The starting design is an antibody Fv that rests its VH CDR-H3 loop against the helices of the target, a DUF1127 domain-containing protein from Rhodobacterales.

Target: MTTHTASADTLGARFETLTANWRTALERRRVYKQTLNELSALSNRELADLGLHRSQLRGIAWQAAYEG

Starting design: VH: EVQLVESGGGLVQPGGSLRLSCAASGFPFSKYLMNWVRQAPGKGLEWVGEIVENADGVTTHYAESVKGRFTISRDDSKNSLYLQMNSLKTEDTAVYYCAREGHFRLPNVQLQTRSQPWGQGTTVTVSS VL: DIVMTQTPLSLSVTPGQPASISCKSSQSLPSRYRYNNLNWVLQKPGQSPQRLIYEVSNRASGVPDRFSGSGSGTDFTLKISRVEAEDVGVYYCMQGNNGQTFGQGTKLEIK

The predicted pose of the binder on its target:
Amino acid sequence: MTTHTASADTLGARFETLTANWRTALERRRVYKQTLNELSALSNRELADLGLHRSQLRGIAWQAAYEG
Amino acid sequence: EVQLVESGGGLVQPGGSLRLSCAASGFPFSKYLMNWVRQAPGKGLEWVGEIVENADGVTTHYAESVKGRFTISRDDSKNSLYLQMNSLKTEDTAVYYCAREGHFRLPNVQLQTRSQPWGQGTTVTVSS
Amino acid sequence: DIVMTQTPLSLSVTPGQPASISCKSSQSLPSRYRYNNLNWVLQKPGQSPQRLIYEVSNRASGVPDRFSGSGSGTDFTLKISRVEAEDVGVYYCMQGNNGQTFGQGTKLEIK
Repeated sequence: MTTHTASADTLGARFETLTANWRTALERRRVYKQTLNELSALSNRELADLGLHRSQLRGIAWQAAYEG
Repeated sequence: EVQLVESGGGLVQPGGSLRLSCAASGFPFSKYLMNWVRQAPGKGLEWVGEIVENADGVTTHYAESVKGRFTISRDDSKNSLYLQMNSLKTEDTAVYYCAREGHFRLPNVQLQTRSQPWGQGTTVTVSS
Repeated sequence: DIVMTQTPLSLSVTPGQPASISCKSSQSLPSRYRYNNLNWVLQKPGQSPQRLIYEVSNRASGVPDRFSGSGSGTDFTLKISRVEAEDVGVYYCMQGNNGQTFGQGTKLEIK
């Protein structure tokens, strides 16, 4: 329910939608970089304790940022 | 390798206080939730409480039997976990273990570790 | 709080025979971040507890494949396909979804 019948056509509504999408993309990129950095800082023994190899870390970071 | 070593146990009178420590090594301590678990002589395992660091700070949870009397804290710069025990009762007599949670915490995902280390335990005896 | 009830509380098993331990929770175990954090822990005589099974069915590091976990909702089972002398000790189920709660323990003995 809107305050007036044509609110979906206003420039302000289009701008807010674009701003929200841009902020979401920046947030996903931040999660990707943070996840990858934290996993990359682990030793090989610590990664093995997680059941991981270094070759998997980018895939996991991608999944955490974009698919979850 | 991954080690957890408890210390600070001893004999104390009812109503007294004691502070237990757990020294951690071999893993990124700040990334893990930590627990205290105890075992009275001849009895089973009893969870005491947990501590986890969130984006908004440190959160603790306690078993009802110890709530209000025990306080869990941690110092991530020293890789150390603490249990402050006040108003001790004879039923608090037990071996106290520190244990690491098996989840490695990331912003949007938890990864389960294959190991879940426990310390060797430290003995607390509450008696007259 | 979630109560965990184990049966049996004691088990005496001939070496080479199977064993089964049941664990029932007072509430369905909800997934935190989509996991069921149901664990099995073994305390061998004179030792600290050690994790055998995590997330219902995953074996912890170094745990032989004769140990298996299963279950869902409120009903969970640990099975040992062929009991060996080294398996002696007390087995606990534990939920880690809301604080932690241990079952009463099941003492496994040989013979």

Every structure here is predicted, and every outcome is a score computed from it, not a measurement. Numbering is sequential along each chain. Binder residues are marked VH or VL, and unmarked residues belong to the target.

VH Arg100, Arg114 and Ser115 make polar contacts with Asp49, while VH Phe104, Leu111 and Thr113 surround Leu50. VH Leu106, Pro107 and Asn108 lie along the helix from Val31 to Leu39. This design is the first reference, and it is replaced whenever a variant ranks better.

## Design 1

Q: VH Phe104 rests on Leu42 and Leu50, and VH Ser115 hydrogen-bonds to Asp49. What do VH F104M and S115D do together?

A: The design ranks worse than the reference. The model cannot place it reliably. An aspartate facing Asp49 probably repels it, though the two mutations are not separated.

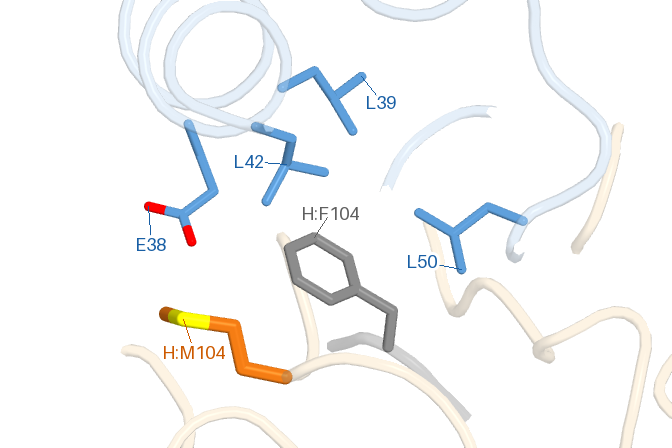
VH F104M near Leu42 and Leu50, with the old side chain gray, the new one orange and target residues blue. Throughout, dashed lines are the polar contacts of just the one model drawn; a bond that most other predictions lack is treated as absent in the text.

## Design 2

Q: VH Arg114 lies against Asp49 and bonds to it through its backbone. How does VH R114H fare?

A: Predicted affinity is about the same, so the reference stays. Histidine keeps the backbone bonds and also touches Gly51. Main-chain bonding likely explains why this side chain can be exchanged.

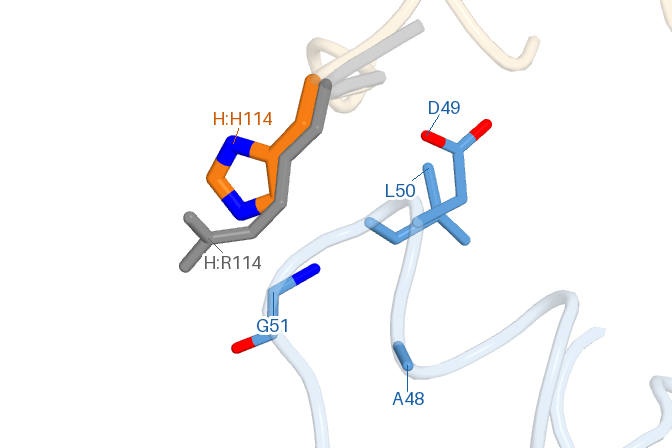
VH R114H beside Asp49, Leu50 and Gly51.

## Design 3

Q: VH Arg100 forms a salt bridge with Asp49, which VH Ser115 also holds. What follows from VH R100S with S115D?

A: The pair is predicted to impair binding. No dependable pose emerges, but removing a positive charge and adding a negative one plausibly makes this site inhospitable to Asp49.

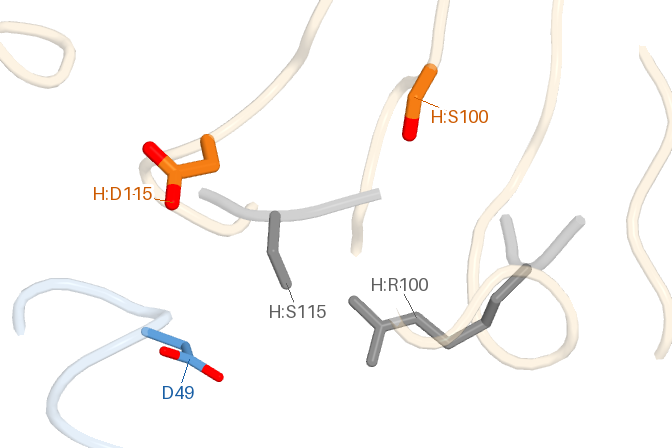
VH R100S and S115D around Asp49.

## Design 4

Q: VH Arg105 grazes Glu38, and VH Thr113 sits against Asp49 and Leu50. What about VH R105Y with T113I?

A: This design is inferior by the score. Its placement is uncertain. Losing either a positive charge near Glu38 or a hydroxyl near Asp49 could be responsible.

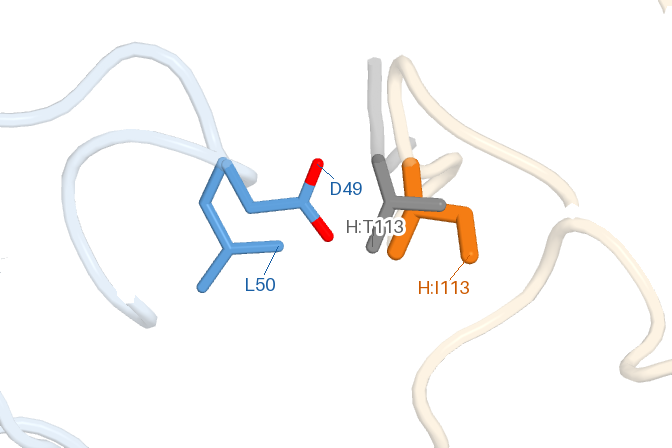
VH T113I, laid onto the reference pose, with Asp49 and Leu50.

## Design 5

Q: VH Pro107 touches Gln34, while VH Asn108 contacts Val31 and bonds to the backbone of Ala64. How do VH P107K and N108Y compare?

A: The design ranks better and becomes the reference. In a shifted pose, VH Tyr108 nestles against Trp22, Val31 and Gln34, and the backbone of VH Lys107 bonds to Glu38. VH Tyr108 and Gln110 pair backbone to backbone with Leu18 and Glu16, respectively. VH Leu111 gains Phe15, while VH Leu106 loses Thr35. Aromatic packing and pairing along the target's strand probably help, though this comparison cannot divide the credit between the mutations.

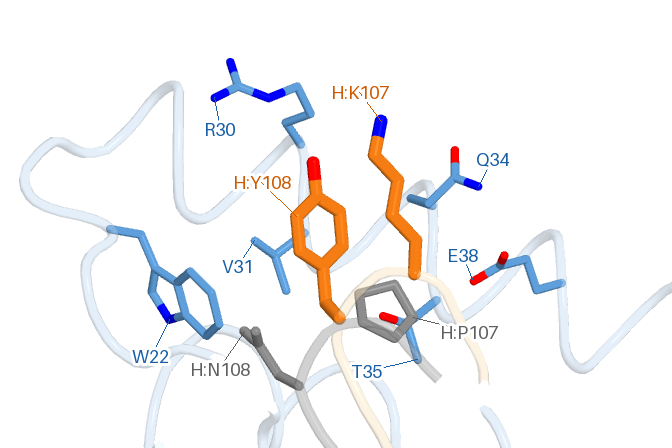
VH P107K and N108Y near Trp22, Val31, Gln34 and Glu38, with the old binder laid onto the new pose.

## Design 6

Q: VH Leu111 now leans on Phe15, and VL Arg34 brushes Arg14 and Glu16. What happens with VH L111D and VL R34E?

A: Predicted affinity is far lower. The model settles on no reliable pose. Putting a charge in a nonpolar site is a likely cost, and the new glutamate may also repel Glu16.

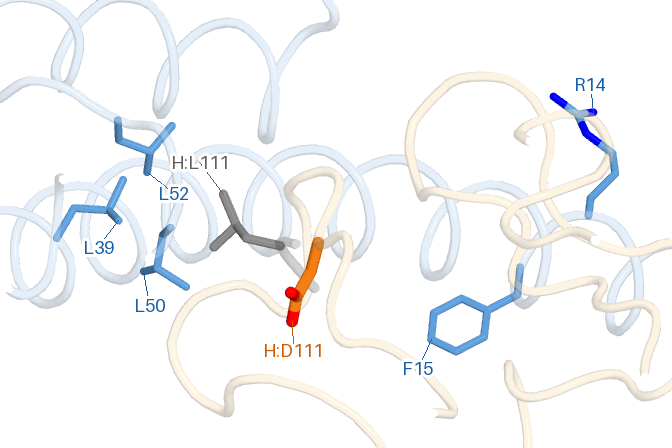
VH L111D among Phe15, Leu39, Leu50 and Leu52.

## Design 7

Q: VH Leu111 contacts Phe15, and VL Tyr35, in CDR-L1, lies against Glu16. How about VH L111M with VL Y35E?

A: The design is superior by the score, and both mutations carry forward. VH Met111 reaches Phe15, Leu50 and Leu52, while VL Glu35 touches Arg14. Flexible, nonpolar methionine may suit the gap between strand and helix, although either mutation could account for the gain.

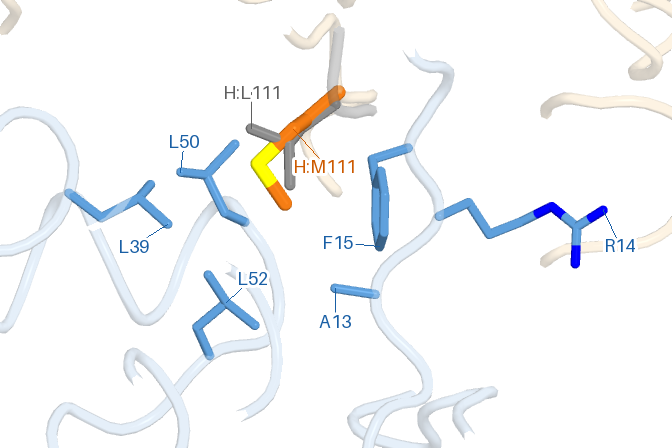
VH L111M with Phe15, Leu39, Leu50 and Leu52.

## Design 8

Q: VH Phe104 still covers Leu42 and Leu50. What does VH F104L do alone?

A: It is predicted to improve binding and joins the reference. Leucine keeps only the Leu50 contact, and VH Thr113 loses its own contact with Leu50. A smaller nonpolar side chain may fit more easily, but the contacts do not explain the gain.

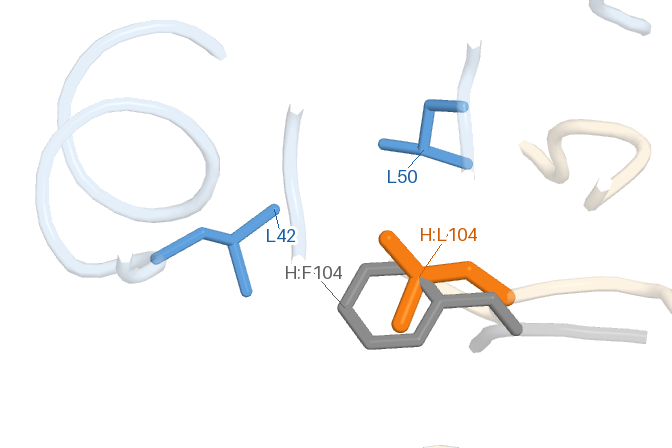
VH F104L beside Leu42 and Leu50.

## Design 9

Q: VH Ser115 bonds to Asp49 through both backbone and side chain. What is the effect of VH S115G?

A: By the model, this design is far less likely to bind. It adopts a different pose in which the glycine has no stable target contact. Losing the hydroxyl, perhaps along with a looser backbone, probably undoes the hold on Asp49.

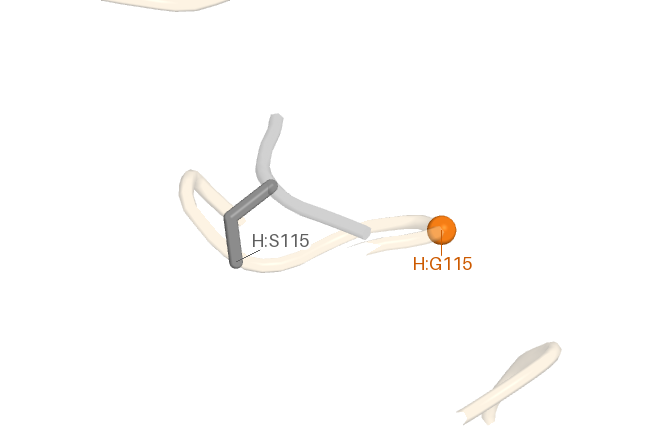
VH S115G, with the old binder laid onto the new pose and no target residue near enough to draw.

## Design 10

Q: VH Lys107 contacts Gln34 and Glu38, and VH Val109 rests on Thr17. Where do VH K107P and V109I rank?

A: They rank far worse. The pose shifts, and VH Ile109 meets Thr35 and Ala64 instead of Thr17. Proline still touches Gln34 but has no backbone NH to donate to Glu38. Either that lost bond or the bulkier isoleucine could displace the loop.

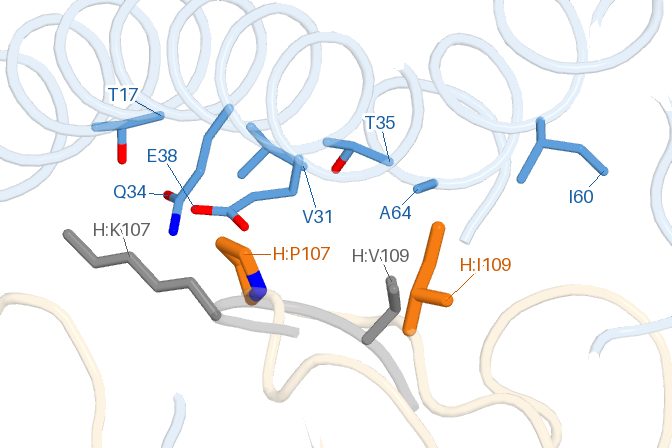
VH K107P and V109I near Thr17, Gln34, Thr35, Glu38 and Ala64.

## Design 11

Q: In the current reference, VL Glu35 has no consistent target contact. What does VL E35Y do?

A: The score is essentially level, and the reference keeps glutamate. Tyrosine regains its contact with Glu16. Since this reversal matters so little, VH L111M probably supplies the gain in design 7.

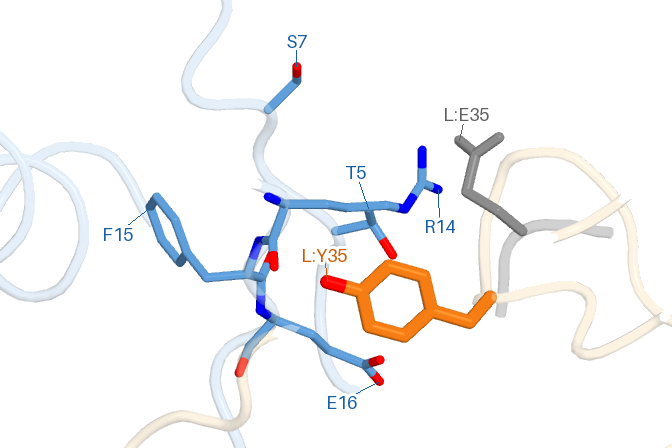
VL E35Y beside Arg14, Phe15 and Glu16.

## Design 12

Q: VH Gly26, in CDR-H1, lies at the edge of Glu46, and VH Ser115 bonds to Asp49. What comes of VH G26I with S115F?

A: The design is far inferior by the score. No trustworthy pose results. Phenylalanine is bulky and lacks serine's hydroxyl, so it probably disrupts the Asp49 site, though VH G26I may contribute.

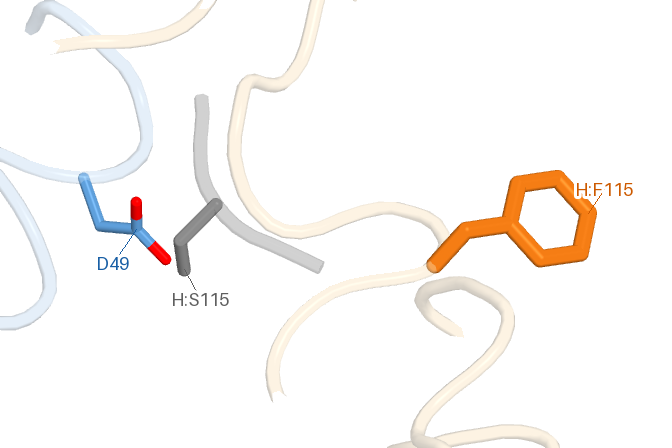
VH S115F, laid onto the reference pose, with Asp49.

## Design 13

Q: VH Tyr108 sits against Trp22, Val31 and Gln34 and pairs with the backbone of Leu18. How does VH Y108N compare?

A: This single reversal leaves predicted affinity far lower. Asparagine keeps the Leu18 bond, touches Thr19 and Val31 and hydrogen-bonds to Gln34, but it loses Trp22. The ring's broad packing surface therefore seems worth much more than the added polar bond.

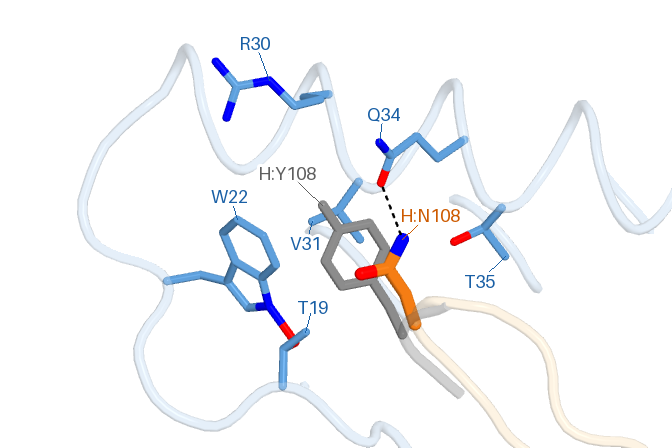
VH Y108N among Thr19, Trp22, Val31 and Gln34.

## Design 14

Q: VH Pro28, in CDR-H1, rests on Glu46. What happens with VH P28R?

A: The design ranks about equal and is not kept. Arginine forms a salt bridge with Glu46, bonds to the backbone of Ala41 and touches Leu42. Elsewhere, VL Arg34 gains a salt bridge with Asp9. The cost of stripping water from charges and ordering a long side chain may offset these additions.

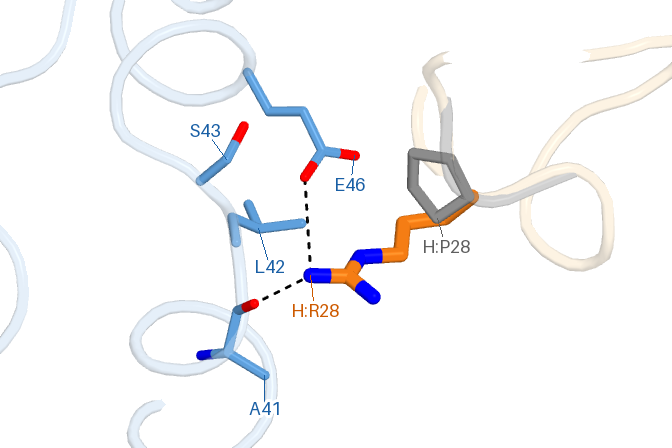
VH P28R near Ala41, Leu42 and Glu46.

## Design 15

Q: VH Met111 spans Phe15 and Leu50, and VH Thr113 touches Asp49. What do VH M111L and T113N do?

A: They are predicted to impair binding greatly. The pose shifts, leaving leucine with only glancing contacts and none to Phe15. VH Asn113 hydrogen-bonds to Asp49, but VH Arg114 loses a backbone bond to it. Looser packing, a disturbed Asp49 network or both could be the cause.

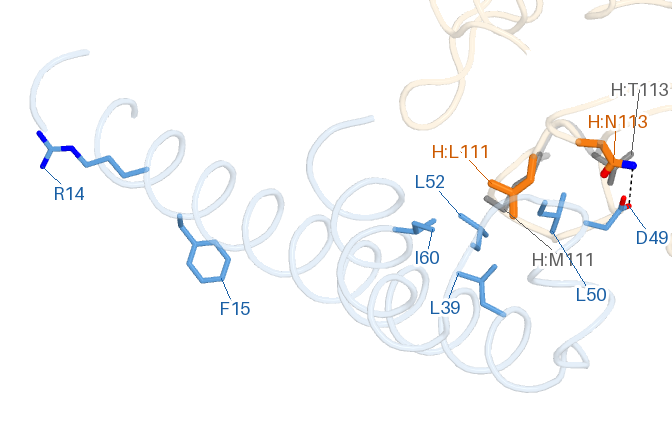
VH M111L and T113N with Phe15, Asp49, Leu50 and Leu52.

## Design 16

Q: VH Lys107 contacts Gln34 and Glu38, while VH Tyr108 engages Leu18, Trp22, Val31 and Gln34. How do VH K107H and Y108L fare?

A: The design ranks far worse. In the shifted pose, histidine preserves lysine's contacts, whereas leucine retains only Val31. Together with design 13, this points to the missing tyrosine, although an effect of histidine cannot be excluded.

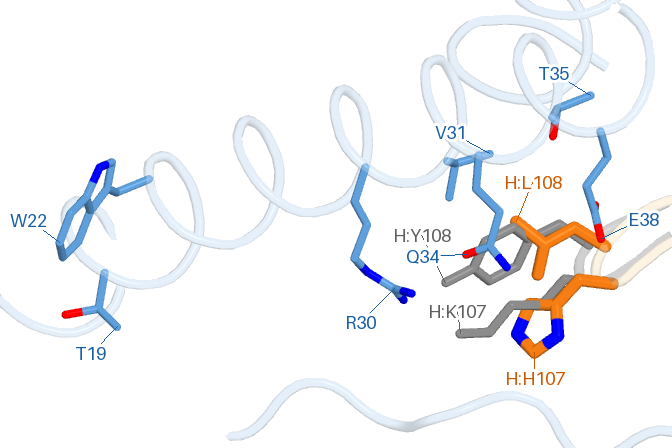
VH K107H and Y108L near Trp22, Val31, Gln34 and Glu38.

## Design 17

Q: VH Leu106 lies on Glu38 and Leu39, and VH Thr113 on Asp49. What follows from VH L106N with T113K?

A: The model finds binding far less likely. It gives no reliable placement. Asparagine probably suits Leu39 poorly, and lysine may be too long for its site despite a charge that complements Asp49. Neither mutation is tested alone.

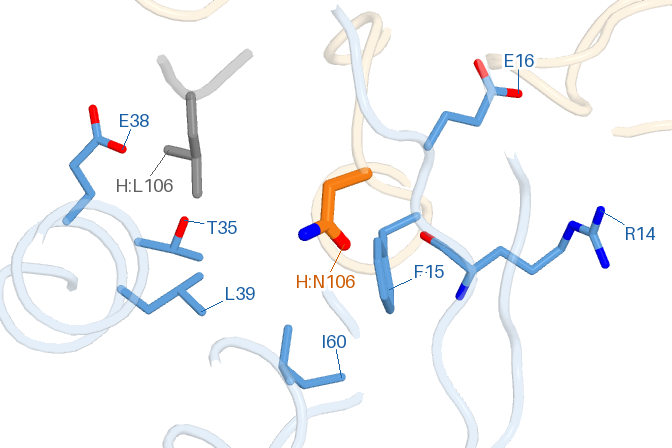
VH L106N, laid onto the reference pose, with Phe15, Glu38 and Leu39.

## Design 18

Q: VH Gln112 pairs with the backbone of Arg14, and VL Glu35 makes no lasting contact. What about VH Q112A with VL E35W?

A: Predicted affinity hardly changes, so the reference stays. Alanine keeps the backbone pairing, which suggests that the glutamine side chain is dispensable. Tryptophan lies along Arg14, Phe15 and Glu16, with a backbone bond to Glu16, yet the pair brings no net gain.

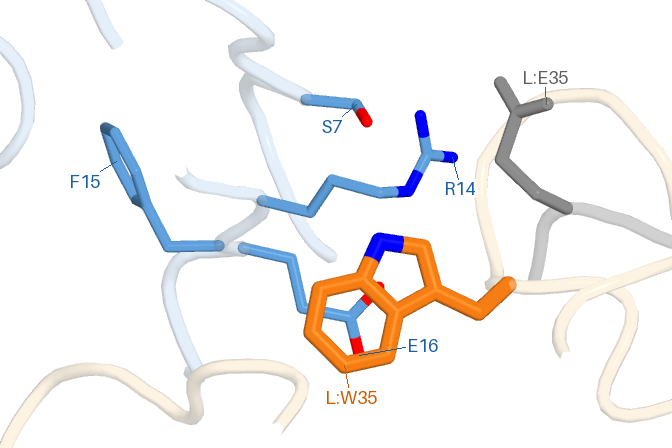
VL E35W beside Arg14, Phe15 and Glu16.

## What the target wants

The best overall is design 8, which ranks far better than the start. It carries VH F104L, P107K, N108Y and L111M, plus VL Y35E, and its interface is modelled with confidence.

Final design: VH: EVQLVESGGGLVQPGGSLRLSCAASGFPFSKYLMNWVRQAPGKGLEWVGEIVENADGVTTHYAESVKGRFTISRDDSKNSLYLQMNSLKTEDTAVYYCAREGHLRLKYVQMQTRSQPWGQGTTVTVSS VL: DIVMTQTPLSLSVTPGQPASISCKSSQSLPSRYRENNLNWVLQKPGQSPQRLIYEVSNRASGVPDRFSGSGSGTDFTLKISRVEAEDVGVYYCMQGNNGQTFGQGTKLEIK

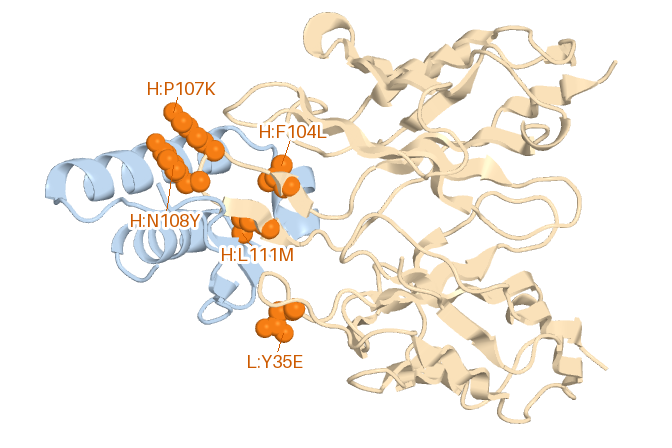
The whole final complex, with the target pale blue, the binder pale orange and side chains that differ from the start as orange spheres.

The predictions favor a CDR-H3 that holds Asp49, covers the nearby nonpolar surface and pairs with the target's backbone from Arg14 to Leu18. Around Asp49, they favor a small hydroxyl side chain at VH 115. Paired mutations also support keeping the positive VH Arg100 and the compact VH Thr113.

For packing, they favor tyrosine at VH 108 against Trp22 and Val31, leucine at VH 104 against Leu50, and probably methionine at VH 111 between Phe15 and Leu50. With less certainty, VH 106 should stay nonpolar and VH 107 should offer a backbone NH to Glu38. VH 112 and 114, which bond through their backbones, tolerate the replacements tried, as do VH 28 and VL 35.

The predictions argue against acidic or bulky side chains pointing at Asp49, glycine at VH 115, charged or polar residues in the nonpolar patch, and loss of the ring at VH 108.